Client: What chemical problem does this site on the DUF4286 family protein from Halobacteria pose?

Consultant: An exposed strand edge lies beside a helix that mixes greasy and acidic side chains. A binder must satisfy backbone hydrogen bonds, cover nonpolar patches and accommodate negative charge. All structures and binding effects here come from computation, not measurement.

Client: The target sequence is: MPDTHNVYEIEFDVPASRRDAFEEWLSEDIVEWVSHETIAYFQVFQNDTGMSPEVKFVFGFETLEEWATFVGSAAHEDAIESLSGLAENREAILWQRASVKLDETLDRPVGDGGTIRTNERHSADAVLSQ

The starting minibinder, our first reference, is: SEEEQIEKIEELIDEGYDKEEILKKMYRFLLDEAREEYEEEGLSTFVFEFPPKEIARLIEEYMEAR

Here is the predicted structure of the unmutated complex.
């Protein structure tokens, strides 16, 4: 996995009636977005377990400024608009790795995602402190 | 694998595509590989990764070597 301090996740479900359109979009229309100059890596996770979220996009950024540039970009705005027409229950969060290391056994980023959704998801991350 | 990615990049360079076209084709190539593996192995979780900066770097490296 790339060594990045900023991890931007978008989670959602894709209704069965829109699944073919989603897969087509993922094959071609998404490329400009996920190849944006600011992105270090892009990952897709999909599961068929019947549990939500069914899909997760993960973007890695080397700096917070690159993340800010990315989410303010036209490519991001256009992609989110398209995704809003394909997906349901979409949630997004930014995780940030603490700049002060307290224990090297913890490698998970810590973030509050204040520009998207901030406080509903933090209980699981309370063990990661600065 | 990295070897397969490099082979594909070299192939696309030889076919005359520019850097931006190669990057787009590499995205599709990696996605198709992930889809094939998912289907053939009967996996319950689909996983796909695309590192655009690293792939762009490889494209530039192998174009410069020509």
């Amino acid at each position: 996995m790339p060594d990045t301090h900023n991890v931007y996740e978008i989670e959602f479900d894709v209704p069965a009636s829109r699944r073919d359109a989603f897969e087509e979009w993922l094959s071609e229309d998404i490329v400009e977005w996920v190849s944006h100059e600011t992105i270090a890596y892009f990952q897709v996770f999909q599961n068929d377990t019947g549990m939500s979220p069914e899909v997760k996009f993960v973007f890695g950024f080397e700096t917070l400024e690159e993340w800010a540039t990315f989410v303010g970009s036209a490519a991001h705005e256009d992609a989110i608009e398209s995704l809003s027409g394909l997906a349901e229950n979409r949630e997004a969060i930014l995780w940030q790795r603490a700049s002060v290391k307290l224990d090297e056994t913890l490698d998970r980023p810590v973030g509050d995602g204040g520009t998207i959704r901030t406080n509903e998801r933090h209980s699981a991350d309370a063990v990661l402190s600065q | 694998s990295e070897e397969e990615q490099i082979e594909k990049i070299e192939e696309l360079i030889d076919e005359g595509y520019d850097k931006e076209e190669i990057l787009k084709k590499m995205y599709r190539f990696l996605l198709d590989e992930a889809r094939e593996e998912y289907e053939e192995e009967g996996l319950s979780t689909f996983v796909f990764e695309f590192p655009p900066k690293e792939i762009a770097r490889l494209i530039e490296e192998y174009m410069e070597a020509r």

What does Phe46→Ile + Phe48→Arg do to the binder?

Consultant: Both rings sit on the binder's strand, Phe46 against target Val44 and Gln46, Phe48 against target Phe42 and Val44. The predicted effect is strongly negative. No reliable pose emerges, so new contacts are unknown; lost nonpolar cover is a plausible cause.

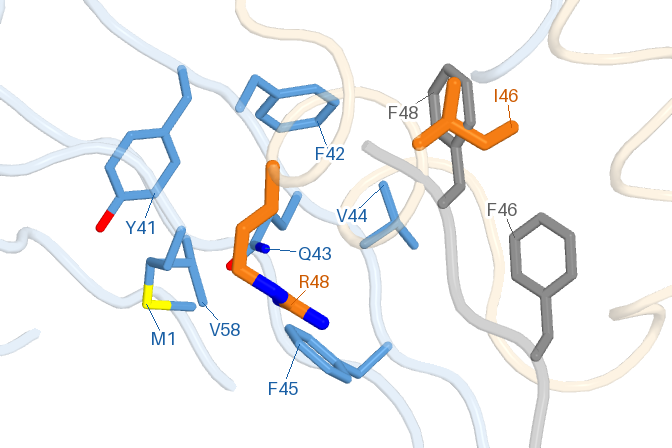
Phe46→Ile + Phe48→Arg, laid onto the reference pose near target Phe42 and Val44, with old side chains gray, new ones orange and target residues blue. The close-ups each come from a single predicted structure, whose polar contacts are dashed; the discussion ignores those that don't recur across predictions.

Client: And Glu54→Lys?

Consultant: Glu54, in the binder's third helix, has no lasting target contact. The predicted effect is neutral. Lysine finds no partner either, which probably explains why reversing the charge matters so little.

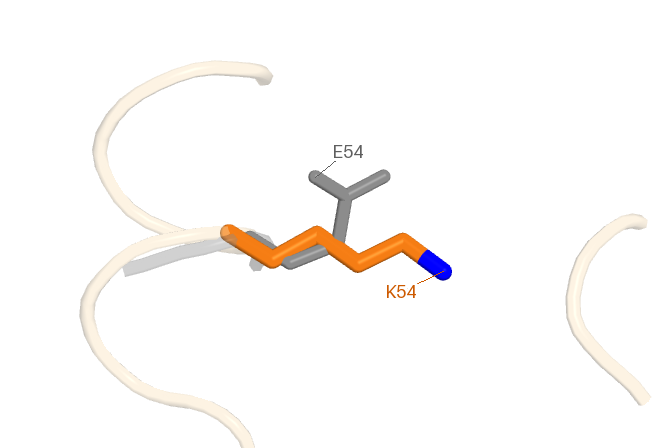
Glu54→Lys, with no target residue close enough to draw.

Client: What about Phe46→Ile + Phe50→Ala?

Consultant: Phe46 covers target Val44 and Gln46, while Phe50, further along the strand, covers target Val34 and Ser35. This mutant has a large negative predicted effect. Both positions keep their backbone hydrogen bonds but lose that packing, suggesting that strand pairing alone is insufficient.

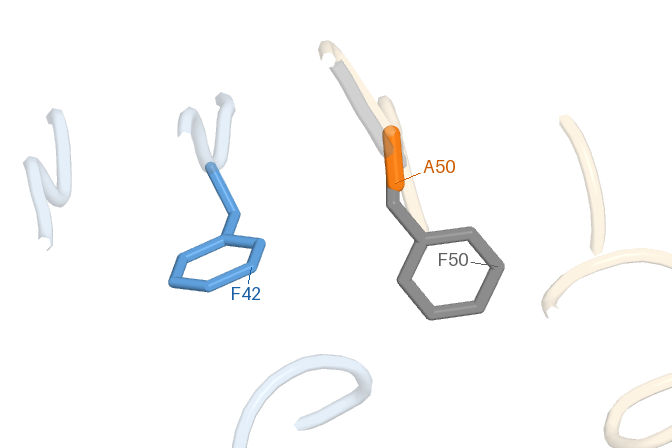
Phe50→Ala near target Phe42, with the old binder laid onto the new pose.

Client: How does Val47→His + Phe50→Tyr fare?

Consultant: Val47, on the strand, rests against target Phe45, and Phe50 against target Val34 and Ser35. The predicted effect is positive, and this becomes the reference. The packing survives, while histidine adds a hydrogen bond to target Gln43 and tyrosine one to target Ser35. Either or both could help.

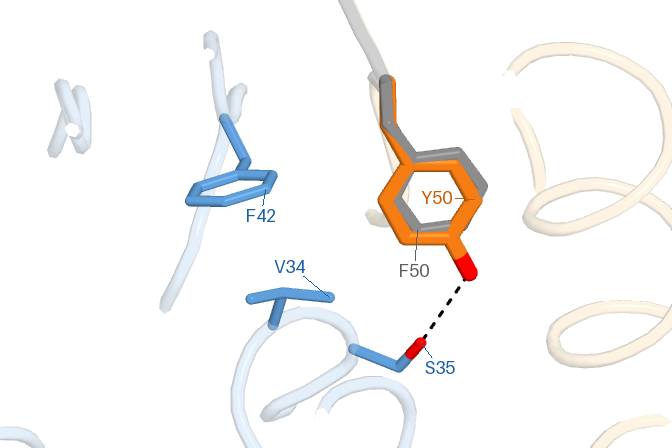
Phe50→Tyr with target Val34, Ser35 and Phe42.

Client: And Ser44→Arg + Pro52→Phe?

Consultant: Ser44, in a loop, pairs with the backbone of target Asp48. Pro52, in the third helix, touches target Ser35, Ile39 and Tyr41. Together they are predicted to be neutral. Arginine adds a salt bridge to Asp48, and Phe52 lies along the target's His36 loop and bonds through its backbone to target Ala40. Binder Lys53 loses its salt bridge to target Glu66, so gains and losses may cancel.

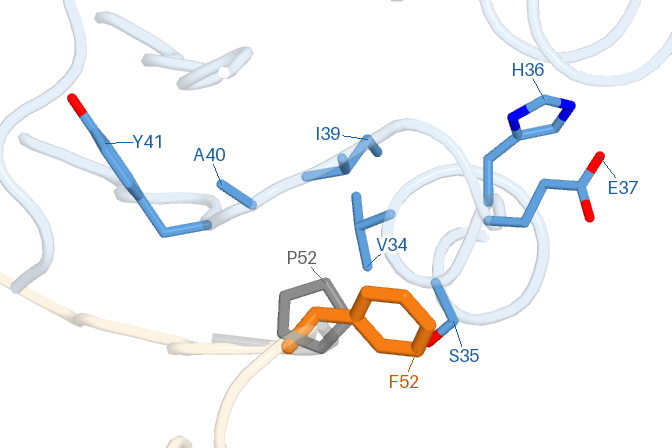
Pro52→Phe beside target Ser35, His36, Glu37, Ile39 and Ala40.

Client: What happens with Leu23→Phe + Tyr50→Phe?

Consultant: Leu23, in the second helix, grazes target Ser35, to which Tyr50 hydrogen-bonds. Here the predicted effect is negative. Phe23 reaches target Val31 and Ser35, but Phe50 lacks the hydrogen bond, and binder Tyr27 and Phe48 slip off target Phe42. Either the missing hydroxyl or the added bulk could be responsible.

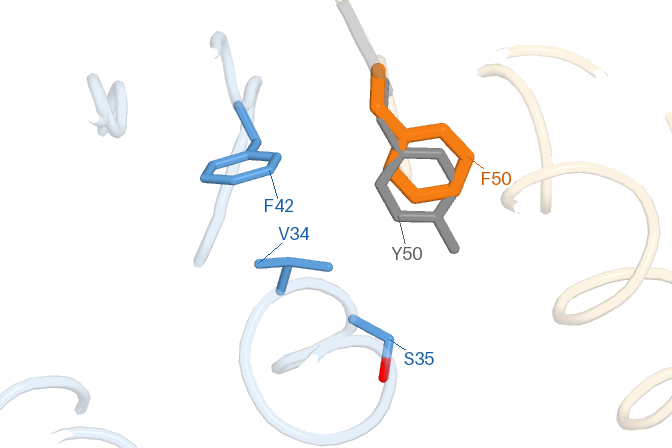
Tyr50→Phe with target Val34, Ser35 and Phe42.

Client: And Leu23→Pro?

Consultant: Again the starting point is leucine's light touch on target Ser35. The predicted effect is negative. Proline makes no stable contact, and binder Tyr27 leaves target Phe42. Lacking a backbone NH, proline may distort the helix that positions Tyr27.

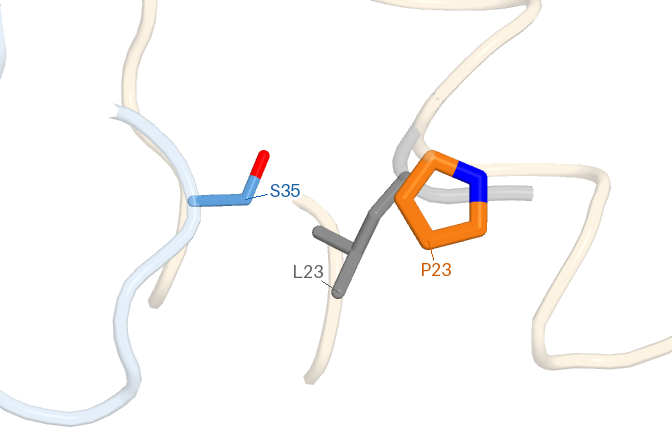
Leu23→Pro near target Ser35.

Client: What of Arg28→Lys + Tyr50→Leu?

Consultant: Arg28, in the second helix, forms a salt bridge with target Glu28, and Tyr50 contacts target Val34 and Ser35. The prediction is a strongly negative effect. Lysine keeps the bridge. Leucine touches target Val34, Ser35 and Phe42 but offers neither ring nor hydroxyl, making it the likelier culprit, though the pair does not prove it.

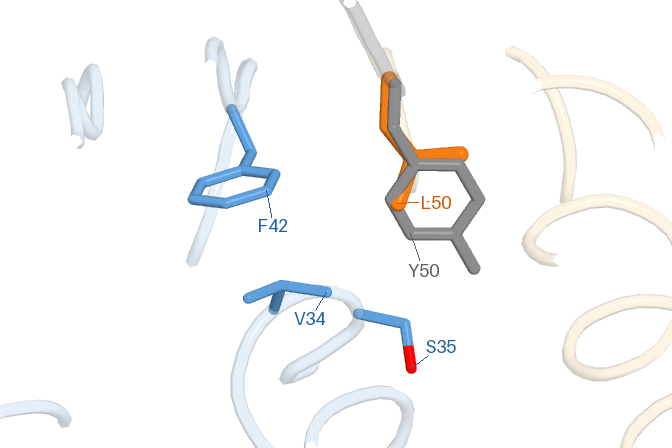
Tyr50→Leu with target Val34, Ser35 and Phe42.

Client: And Phe46→Leu + Lys53→Ile?

Consultant: Phe46 covers target Val44 and Gln46. Lys53, in the third helix, lies along target Thr38, Ile39 and Ala40 and pairs with target Glu62 and Glu66. Their replacement has a large negative predicted effect. Leu46 retains only backbone bonding, and Ile53 keeps some packing without the salt bridges. Both losses could matter.

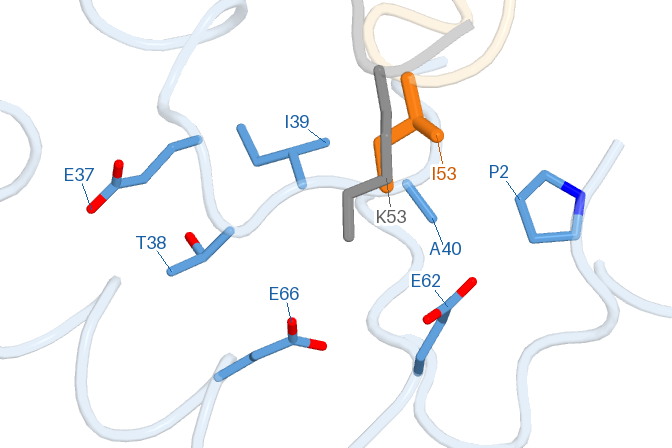
Lys53→Ile near target Ile39, Ala40, Glu62 and Glu66.

Client: What does Arg28→Ser do?

Consultant: Arginine supplies the salt bridge to target Glu28. The predicted effect is negligible. Serine merely brushes target Ser27, so the bridge appears dispensable, perhaps because water competes well for these charges.

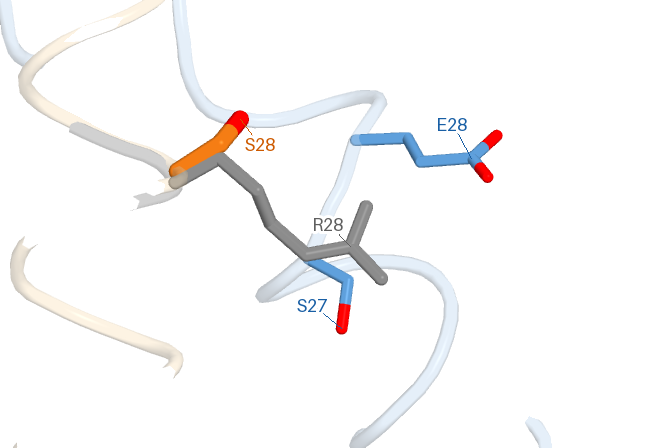
Arg28→Ser beside target Ser27 and Glu28.

Client: How about Glu33→Lys + Phe48→Met?

Consultant: Glu33, in the second helix, has no persistent target contact; Phe48 lies against target Phe42 and Val44. The predicted effect is positive, so both enter the reference. Lysine finds no partner, and methionine keeps only the backbone bond to Val44. The contacts do not explain the gain, although a less negative binder might suit this acidic target.

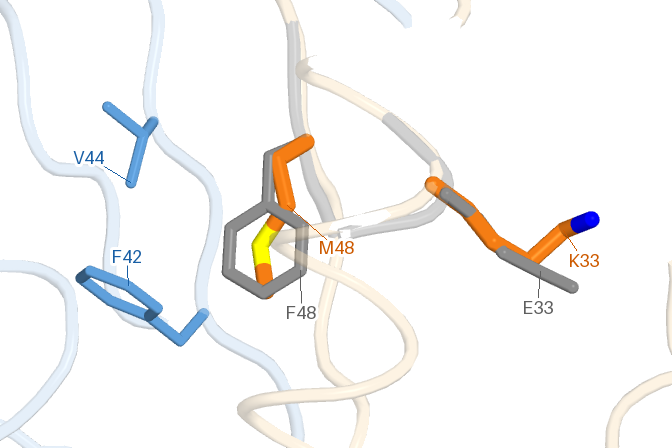
Glu33→Lys + Phe48→Met, with target Phe42 and Val44.

Client: And His47→Val + Glu49→Asn?

Consultant: His47 hydrogen-bonds to target Gln43 and touches target Phe45, while Glu49, also on the strand, rests against Gln43. This pair's predicted effect is negative. Valine keeps the packing but loses the hydrogen bond, and asparagine's new bond to Gln43 apparently does not compensate.

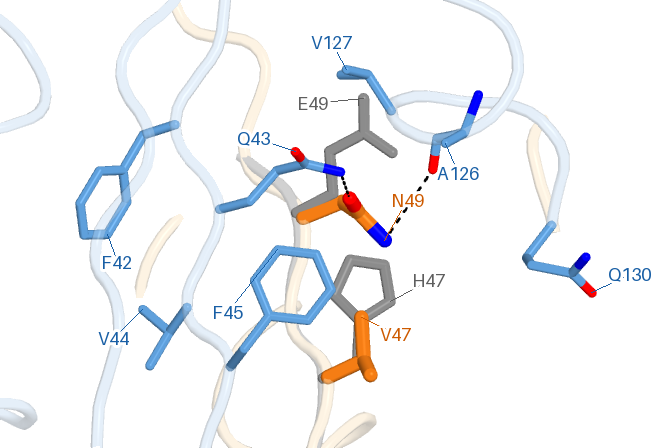
His47→Val + Glu49→Asn near target Gln43 and Phe45.

Client: What about Glu49→Asn alone?

Consultant: Glutamate starts against target Gln43, as before. The predicted effect is neutral, although asparagine again forms its hydrogen bond. That points to losing His47 as the previous mutant's problem, and shows that an extra bond need not help.

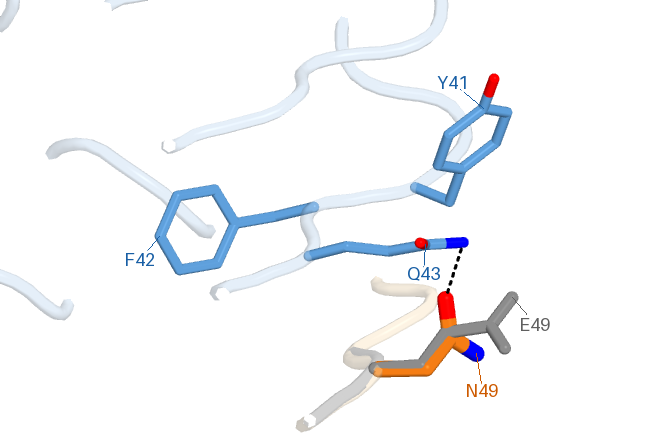
Glu49→Asn beside target Tyr41, Phe42 and Gln43.

Client: And Pro52→Arg?

Consultant: Proline now rests on target Ile39 and Tyr41. A positive effect is predicted, and this mutant becomes the reference. Arginine hydrogen-bonds to the backbone of target His36, Glu37 and Ile39, and the backbones of binder Arg52 and Lys53 bond to target Ala40. Phe52 also reached Ala40 without a net gain, so arginine's ability to donate to loop carbonyls probably matters. The gain comes despite binder Tyr50 losing its hydrogen bond to target Ser35.

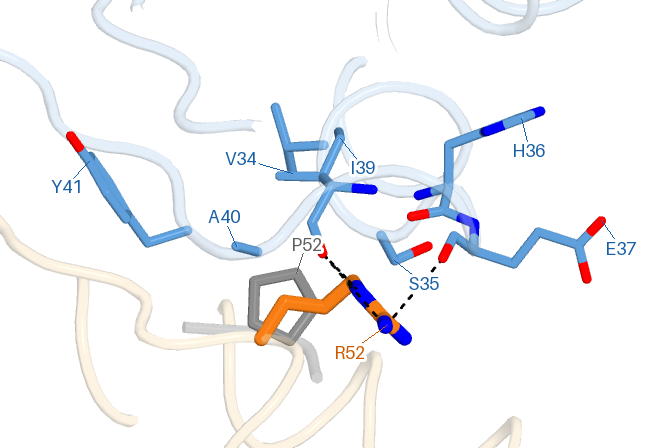
Pro52→Arg with target His36, Glu37, Ile39 and Ala40.

Client: What does Arg35→Asn + Arg52→Tyr do?

Consultant: Arg35, in the second helix, bonds to target Glu23 and Ser27, and Arg52 grips the target's loop backbone. The predicted effect is negative and large. Asparagine loses those contacts. Tyrosine lies along the loop and bonds to the backbone of target Ser35 and Ala40, but lacks arginine's loop hydrogen bonds. Either loss might contribute.

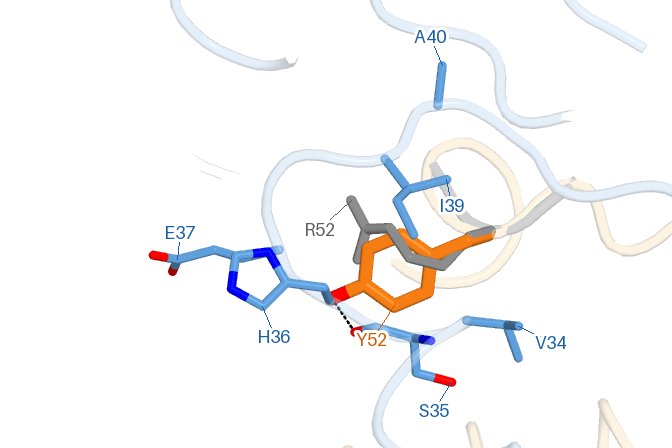
Arg52→Tyr beside target Ser35, His36, Glu37 and Ala40.

Client: And Arg28→Asn + Arg35→Gln?

Consultant: Arg28 now leans on target Ser27, while Arg35 bonds to it and to target Glu23. The predicted effect is essentially nil. Asn28 bonds to the backbone of Ser27, and Gln35 has no lasting contact. Arg35 thus seems expendable, which suggests, without isolating it, that losing Arg52 drove the previous drop.

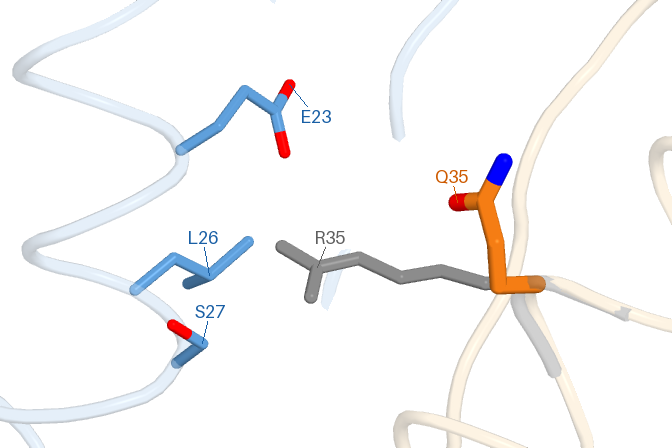
Arg35→Gln near target Glu23, Leu26 and Ser27.

Client: Which design is best overall?

Consultant: The one carrying Glu33→Lys + Val47→His + Phe48→Met + Phe50→Tyr + Pro52→Arg. Its predicted effect relative to the start is strongly positive, with a confidently modelled interface.

Its sequence is: SEEEQIEKIEELIDEGYDKEEILKKMYRFLLDKAREEYEEEGLSTFHMEYPRKEIARLIEEYMEAR

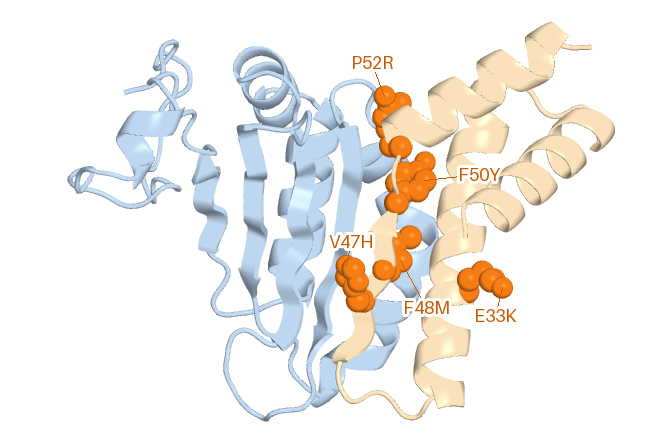
The whole final complex, with the target pale blue, the binder pale orange and side chains that differ from the start as orange spheres.

Client: So what does this target want from a binder?

Consultant: The predictions favor a strand paired with target Phe42, Val44 and Gln46, supported by suitable side chains. On the binder, that means histidine at 47 to bond with target Gln43, tyrosine at 50 over target Val34 and Ser35, and arginine at 52 for the target's loop backbone. Methionine is accommodated at 48. They also favor keeping binder Phe46 and Lys53, though both were replaced only in pairs. Binder Tyr27 and Leu31 cover the target's helix but were never varied.

Charges at binder positions 28, 35, 49 and 54 look negotiable. The predictions disfavor proline at 23, and combinations that put aliphatic residues at 46 or 50 or arginine at 48, even where backbone pairing survives.